Reshaping a minibinder for a Mor family protein

The target is a Mor transcription activator family protein from Rhodocyclales.

Target sequence: MVKHSATAVAGELAVCEMDLPPSARDLVRWVGWQGAISMIREMPGARIYSPKRGPQHSQKADARYARVAELAGEHGAAALYRAIAGGIFEVPRCAAAMARARNRDIRRAFDAGVNVEELCYRYGVSRRSVYYILKGGDDPEAMPLRQSGQGVLF

Starting binder sequence: MKSIEELKEEFKKSGVGVLFGLIKIAVEEGQVKSPQEMVDEAVKAGFVSSKNQEKSLKSAIKLIEKAKQ

Structure prediction before any mutation:
Amino acid sequence: MVKHSATAVAGELAVCEMDLPPSARDLVRWVGWQGAISMIREMPGARIYSPKRGPQHSQKADARYARVAELAGEHGAAALYRAIAGGIFEVPRCAAAMARARNRDIRRAFDAGVNVEELCYRYGVSRRSVYYILKGGDDPEAMPLRQSGQGVLF
Amino acid sequence: MKSIEELKEEFKKSGVGVLFGLIKIAVEEGQVKSPQEMVDEAVKAGFVSSKNQEKSLKSAIKLIEKAKQ
Repeated sequence: MVKHSATAVAGELAVCEMDLPPSARDLVRWVGWQGAISMIREMPGARIYSPKRGPQHSQKADARYARVAELAGEHGAAALYRAIAGGIFEVPRCAAAMARARNRDIRRAFDAGVNVEELCYRYGVSRRSVYYILKGGDDPEAMPLRQSGQGVLF
Repeated sequence: MKSIEELKEEFKKSGVGVLFGLIKIAVEEGQVKSPQEMVDEAVKAGFVSSKNQEKSLKSAIKLIEKAKQ
């Protein structure tokens, strides 16, 4: 679920790097910095199964393996699949950081003149979420646009 | 010398707090080639979207590397 309510945003502000799932360290170790952030961005929560003997030709034909190799490189994909051989690995979810980046983009686009309906469409979020973001609810230190710009409709 | 707690607070204010943990892991695993390259990769991955966030991230990487030594 990509949209956020005020309650979800408040809970995510309490989450910092020290609340990362344990799998985040494993992922960075196996596929490197670039591979890890790419996989966390593009396939959060994905479950990856690796046969006990590690990667083979049938695994390379697997669409999941191909996607991992695209994101993390062939060496990274091979290392990951070898490390989890005989098991399942779940890619960490970093929804809070991705939501903050998206919300800052929404705020910037709104300030540049993009209307709320287009923001909903572009970012795949509800109208309620856009209004919440524009009021600064996702960042308690942000000045609400309503207070700084009289006549902001909503 | 800056503390890890100061770096955490900077990341929270910059809006990229989760990246602090990922960066710390990357430094602990010896994976920093260049702070600028790590920033570029975070931008490409969509975690960072403003120049202020890029600057904060680059500074944090340098500080974490220095603190490890």

All structures and binding changes here are computational predictions, not measurements.

Problem: Ala26, in the binder's second helix, rests against the target's Trp33. What does the mutation Ala26→Leu do?

Solution: It is predicted to weaken binding. Leucine reaches target Val28 as well as Trp33, but the binder shifts, gaining contacts along its first helix and losing others along its second. The larger side chain probably does not fit the original arrangement. The starting design remains the template, the best design so far, on which each step builds.

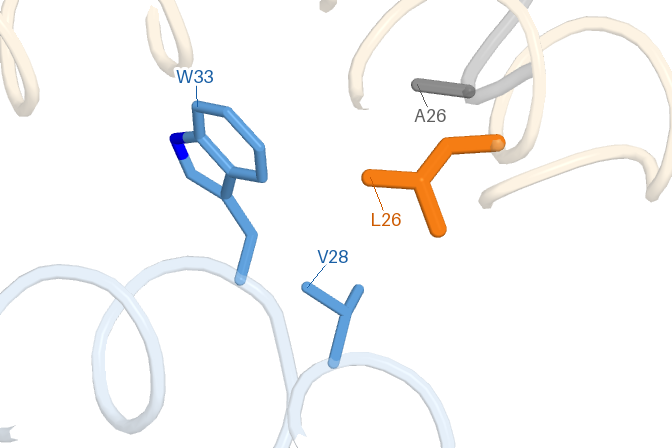
Ala26→Leu beside target Val28 and Trp33, with the old side chain gray, the new one orange and target residues blue. Each close-up shows one of several predicted models, with close polar atoms joined by dashes; a bond that most other predictions lack is treated as absent in the text.

Problem: Binder Val18, in helix 2, touches target Leu20 and Cys94, while Gln53, in helix 4, has no lasting partner. How do Val18→Arg and Gln53→Tyr fare together?

Solution: Predicted affinity is much lower, and the binder cannot be placed reliably. Putting a charge on a nonpolar patch is the likely problem, though the two mutations are not tested separately.

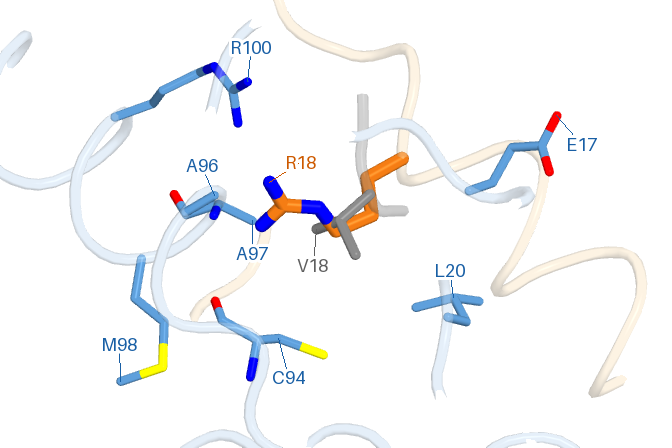
Val18→Arg overlaid on the template's pose, near target Leu20, Cys94, Ala97 and Met98.

Problem: Met38, in binder helix 3, lies against target Trp33 and hydrogen-bonds to it through the backbone. What happens with Met38→Ala?

Solution: The mutation is predicted to strengthen binding, and this design becomes the template. Alanine keeps both interactions with Trp33. The binder shifts, bringing its Ile4 and Lys8 to target Glu12, while its Gln31 gives up hydrogen bonds to the target backbone. A smaller side chain may let the helices settle more comfortably.

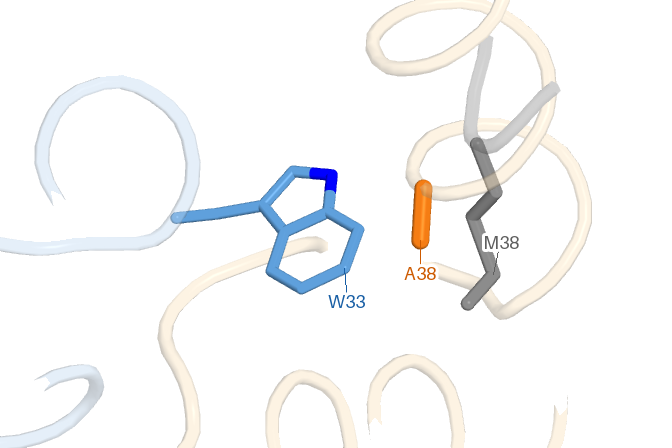
Met38→Ala beside target Trp33, with the old binder overlaid on the new pose.

Problem: Phe47, in a binder loop, covers target Ile37, Ile40 and Arg41. What does Phe47→Arg bring?

Solution: Predicted binding weakens sharply, and no dependable pose emerges. Arginine would put a positive charge beside nonpolar isoleucines and another arginine, which is probably a poor match on both counts.

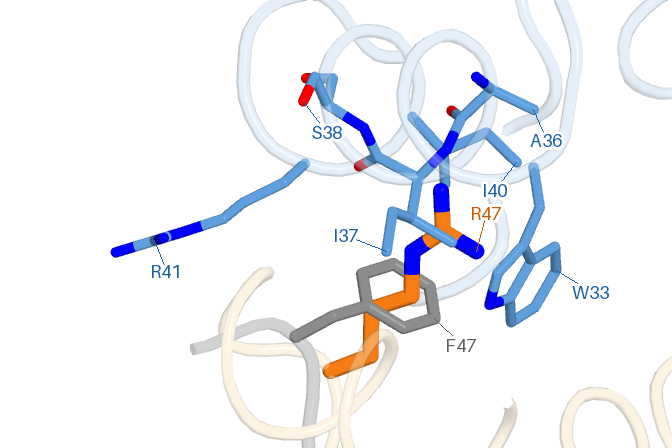
Phe47→Arg overlaid on the template's pose, near target Ile37, Ile40 and Arg41.

Problem: The binder's loop residue Lys33 has no regular target contact, and its Ala38 meets target Trp33. What follows from Lys33→Glu with Ala38→Met?

Solution: Predicted affinity is far lower. Methionine touches Trp33 without the backbone hydrogen bond, the pose moves, and binder Lys8 loses its salt bridge to target Glu12. This agrees with a preference for a small residue at 38, but the charge reversal at 33 may contribute.

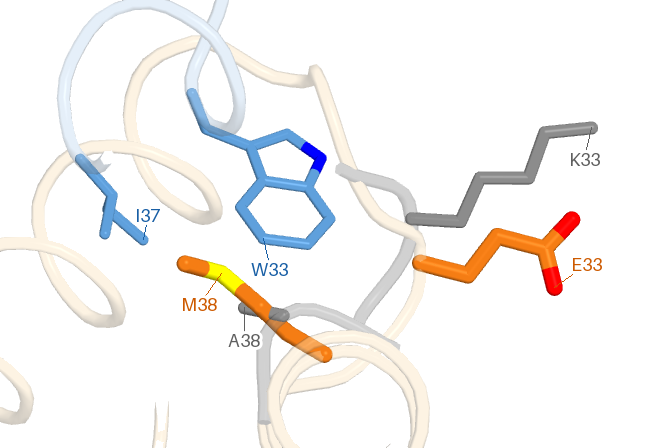
Ala38→Met and Lys33→Glu, with target Trp33 and Ile37.

Problem: Lys8, in binder helix 1, lies along target Glu12 and forms a salt bridge with it. How does Lys8→Pro fare?

Solution: This step is predicted to weaken binding greatly. Proline makes no lasting contact, and as the binder shifts, its Ile4 leaves target Val9 and its Phe11 leaves target Leu13. Besides removing the charge, proline lacks the backbone NH used in helical hydrogen bonding, so it may distort the helix.

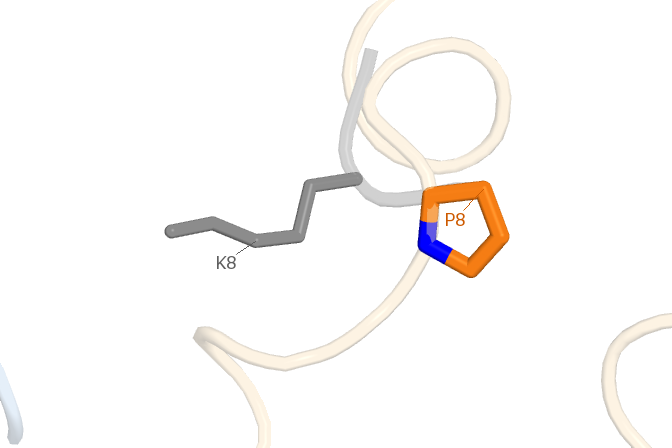
Lys8→Pro, with the old binder overlaid on the new pose and no target residue near enough to draw.

Problem: Gln31, in the loop after binder helix 2, touches target Val28 and Gly32. What is the effect of Gln31→Tyr?

Solution: Predicted affinity is much lower. The binder's placement becomes uncertain, leaving no new contacts to interpret. Perhaps a rigid aromatic ring is too bulky this close to the target's backbone.

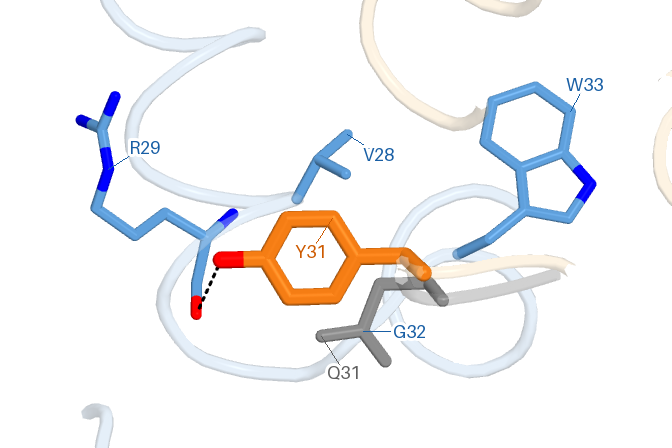
Gln31→Tyr near target Val28, Arg29, Gly32 and Trp33.

Problem: Binder Glu29, in helix 2, touches target Arg25 and Arg29, forming a salt bridge with Arg25. Ala67, in binder helix 4, meets target Ser5 and Ala6. What do Glu29→Asp and Ala67→Gln do?

Solution: Together they are predicted to weaken binding. Aspartate pairs with Arg29 and leaves Arg25, while glutamine adds a contact with target His4. The shorter acid may be less able to reach both arginines, although either mutation could be responsible.

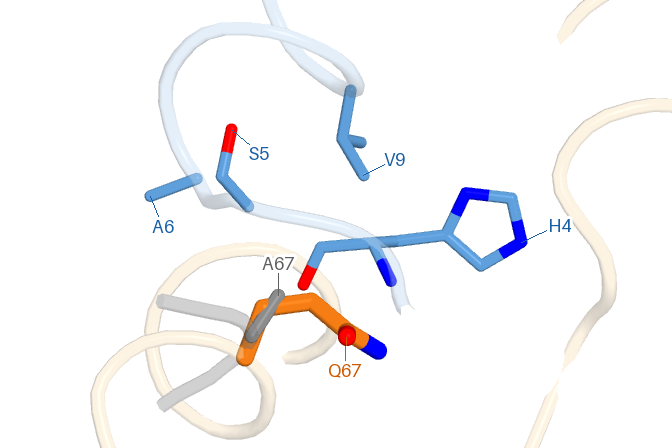
Ala67→Gln near target His4, Ser5, Ala6 and Val9.

Problem: Binder Phe47 sits against target Ile37, Ile40 and Arg41, whereas Lys62, in binder helix 4, has no consistent partner. What comes of Phe47→Leu with Lys62→Asp?

Solution: Predicted affinity is higher, and both mutations enter the template. Leucine keeps the isoleucines and lets go of Arg41, while Asp62 stays out of contact. Elsewhere, binder Lys8, Ile25 and Ala45 gain target Val15, Ala24 and Ile37, respectively. A smaller nonpolar residue may allow a closer fit, but the charge change at 62 could share the credit.

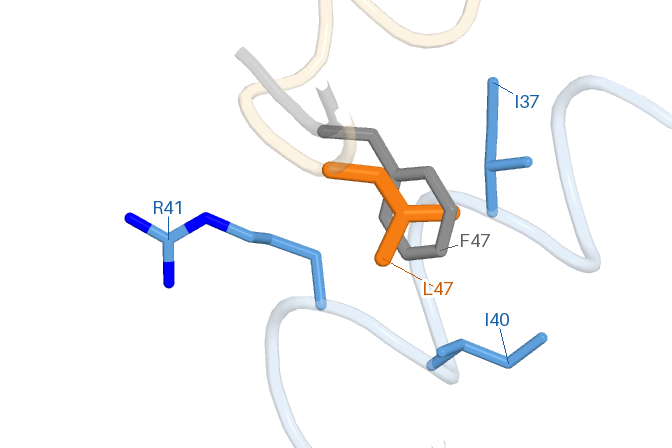
Phe47→Leu beside target Ile37, Ile40 and Arg41.

Problem: Glu54, in binder helix 4, makes no sustained contact with the target. What happens with Glu54→Lys?

Solution: Predicted binding is far weaker. Lysine finds no partner either, yet binder Lys8 and Lys12 lose target Val15, and binder Ile25 loses target Ala24. Direct contacts do not explain this result. Reversing the charge might disturb interactions within the binder.

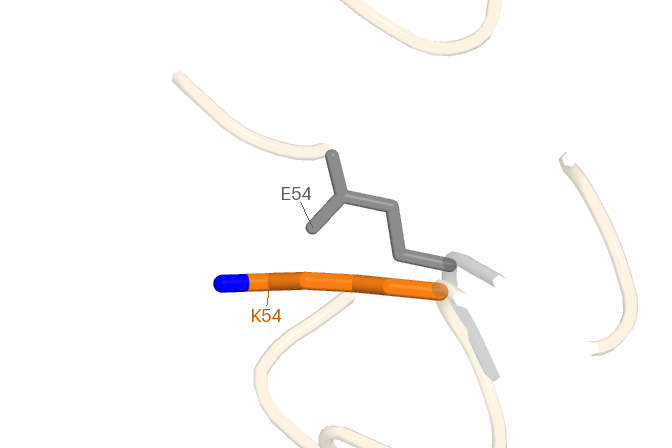
Glu54→Lys, with the old binder overlaid on the new pose and no target residue within drawing range.

Problem: Leu57, also in binder helix 4, likewise has no regular target partner. How does Leu57→Phe turn out?

Solution: It is predicted to weaken binding substantially. Phenylalanine stays off the target, but contacts rearrange elsewhere: binder Leu19 and Leu22 reach target Ile37, and binder Ile4 leaves target Val9. The cause is unclear, though the ring could alter how the binder's helices fit together.

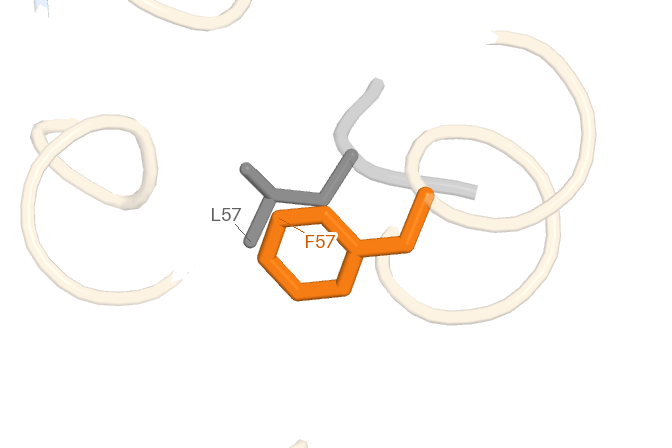
Leu57→Phe, with no target residue close enough to show.

Problem: Binder Lys8 now touches target Val15 alongside its salt bridge to Glu12, and Val16, in binder helix 2, just grazes target Met98. What do Lys8→Ser and Val16→Gln change?

Solution: Predicted affinity is lower. Serine still touches Glu12 but loses the salt bridge and Val15, while glutamine only brushes Met98. Losing lysine's charge and reach is a plausible cause, although this step does not isolate it.

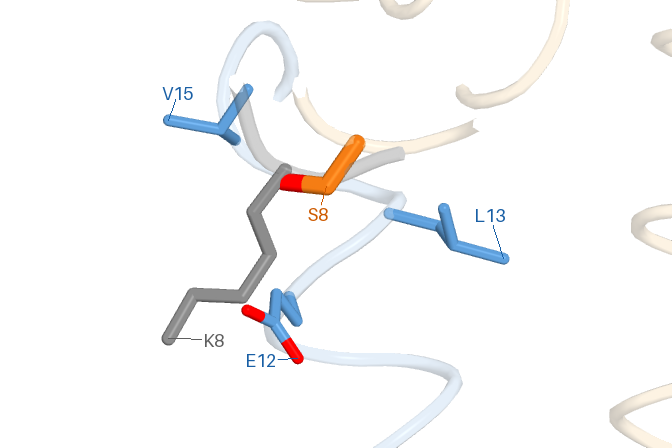
Lys8→Ser near target Glu12, Leu13 and Val15.

Problem: Binder Ala26 still rests on target Trp33. What is the result of Ala26→Glu?

Solution: Predicted binding weakens severely, with no trustworthy placement of the binder. Glutamate brings both bulk and charge to a nonpolar contact. Taken with the earlier leucine, this suggests a tight spot suited to a small side chain.

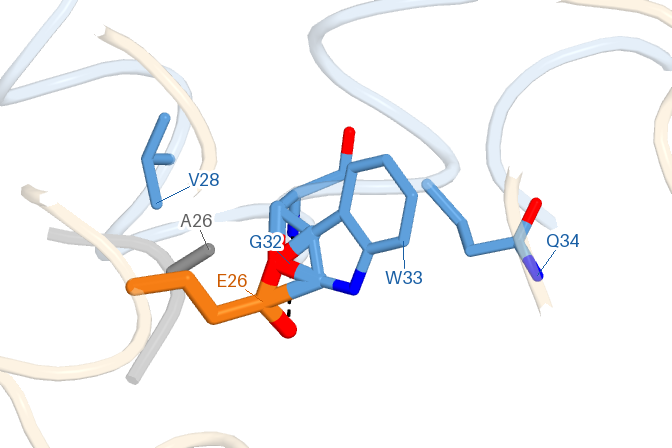
Ala26→Glu near target Val28, Gly32, Trp33 and Gln34.

Problem: In binder helix 3, Ala38 and Glu41 both touch target Trp33. Ala38 hydrogen-bonds to it through the backbone, and Glu41 hydrogen-bonds to target Gln34. How do Ala38→Phe and Glu41→Gly fare?

Solution: The pair is predicted to weaken binding. Phenylalanine touches Trp33 and target Ile37, glycine hardly reaches Trp33, and neither keeps its position's hydrogen bond. Binder Leu22 and Ile23 also lose Trp33. The new ring may crowd them out, and glycine may loosen the helix.

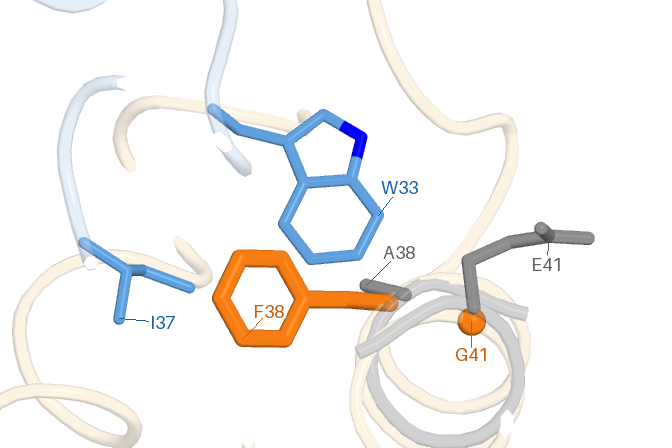
Ala38→Phe and Glu41→Gly near target Trp33 and Ile37, with the old binder overlaid on the new pose.

Problem: In the template, binder Lys8 pairs with target Glu12 and leans on Val15. What does Lys8→Trp do?

Solution: Predicted affinity is far lower. Tryptophan touches target Glu12 and Cys16, but the salt bridge is gone and the binder moves. Proline, serine and tryptophan all remove the positive charge, which suggests that it matters here and that extra surface cannot replace it.

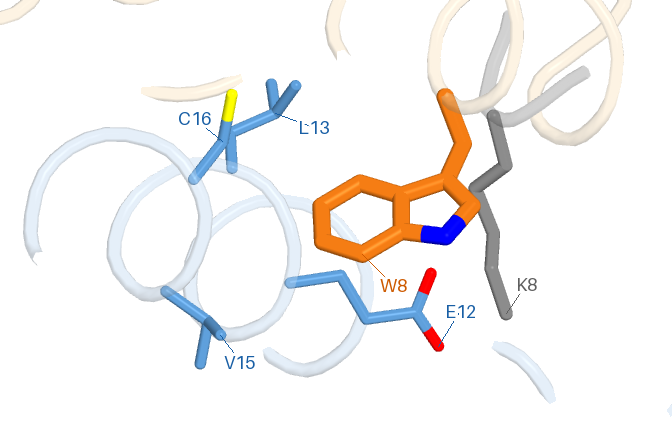
Lys8→Trp near target Glu12, Leu13, Val15 and Cys16.

Problem: Binder Val18 now nestles among target Leu20, Ala97 and Met98. What follows from Val18→Ile?

Solution: Binding is predicted to weaken. Isoleucine keeps Leu20 and Ala97 but trades Met98 for target Cys94, and binder Lys8 loses target Val15. The chemistry remains nonpolar, so shape is the likely issue: even one extra carbon may change how helix 2 sits.

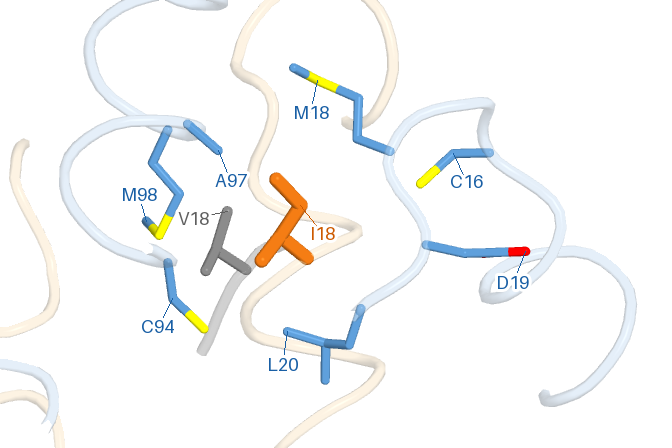
Val18→Ile among target residues including Leu20, Cys94, Ala97 and Met98.

Problem: Gly17, in binder helix 2, skims target Cys16, while binder Glu41 touches target Trp33 and hydrogen-bonds to Gln34. What happens with Gly17→Ser and Glu41→Leu?

Solution: The combination has much lower predicted affinity. Serine makes fuller contact with Cys16, and leucine keeps Trp33 but loses Gln34. Binder helix 1 also loses contacts with target Val15 and Tyr123. The missing hydrogen bond, crowding at position 17, or both could account for the drop.

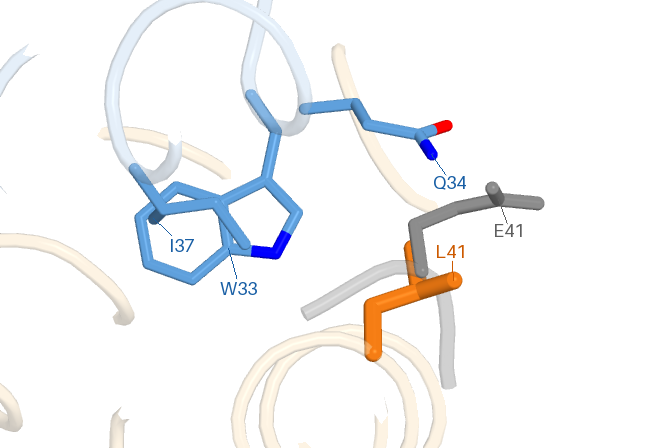
Glu41→Leu near target Trp33, Gln34 and Ile37.

Problem: Gly15, in the loop before binder helix 2, lightly brushes target Cys16, Met98, Ala101 and Arg102. How does Gly15→Tyr fare?

Solution: It is predicted to weaken binding. The pose changes, and tyrosine lands on a different patch, target Ile37 and Arg41, while binder helix 1 loses contacts with target Val9 and Val15. There is probably too little room for a ring where the glycine sits.

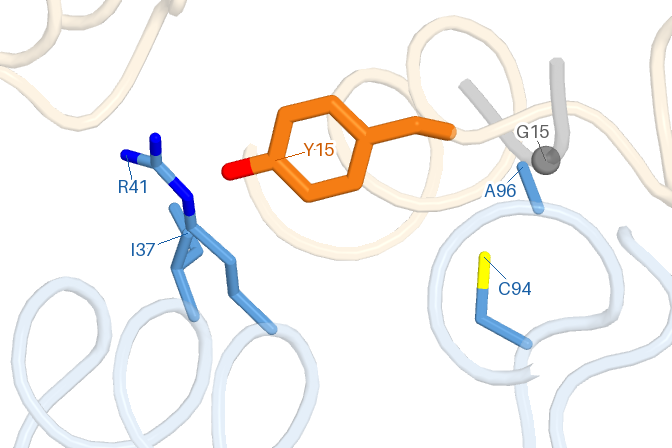
Gly15→Tyr near target Ile37, Arg41, Cys94 and Ala96, with the old binder overlaid on the new pose.

The best design overall carries Met38→Ala, Phe47→Leu and Lys62→Asp. Its predicted affinity is much higher than the starting binder's, and its interface is modelled with confidence.

Final binder sequence: MKSIEELKEEFKKSGVGVLFGLIKIAVEEGQVKSPQEAVDEAVKAGLVSSKNQEKSLKSAIDLIEKAKQ

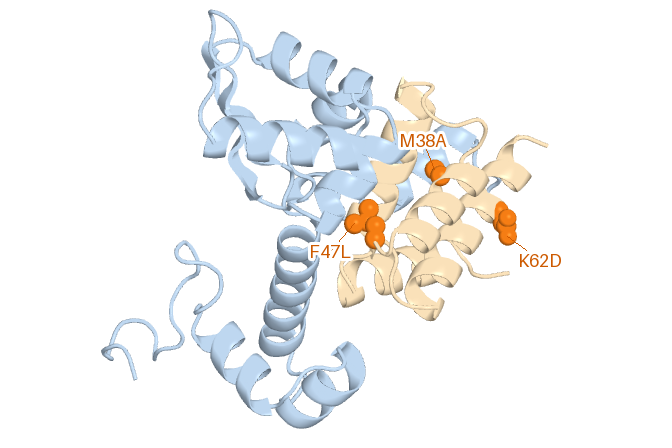
The final complex, with the target pale blue, the binder pale orange and side chains that differ from the start as orange spheres.

The predictions favor a close nonpolar fit with modestly sized side chains. Target Trp33 is central, surrounded by binder residues including Leu22, Ile23, Ala26, Ala38 and Glu41, and alanine is the preferred residue among those tried at 26 and 38. Valine at binder position 18 suits the target's Leu20, Ala97 and Met98. Position 47 favors a nonpolar side chain against target Ile37 and Ile40, though leucine's advantage appears only together with Asp62.

Around this core, the predictions favor polar side chains long enough to reach their partners: binder Lys8 for target Glu12 and, less certainly, binder Glu29 for target Arg25 and Arg29, and binder Glu41 for target Gln34. They disfavor charge at binder positions 18, 26 and 47, added bulk at 15, 18, 26, 31 and 38, and proline at 8. They also favor keeping the binder's Glu54 and Leu57, a reminder that residues with no steady target contact can still matter to predicted binding.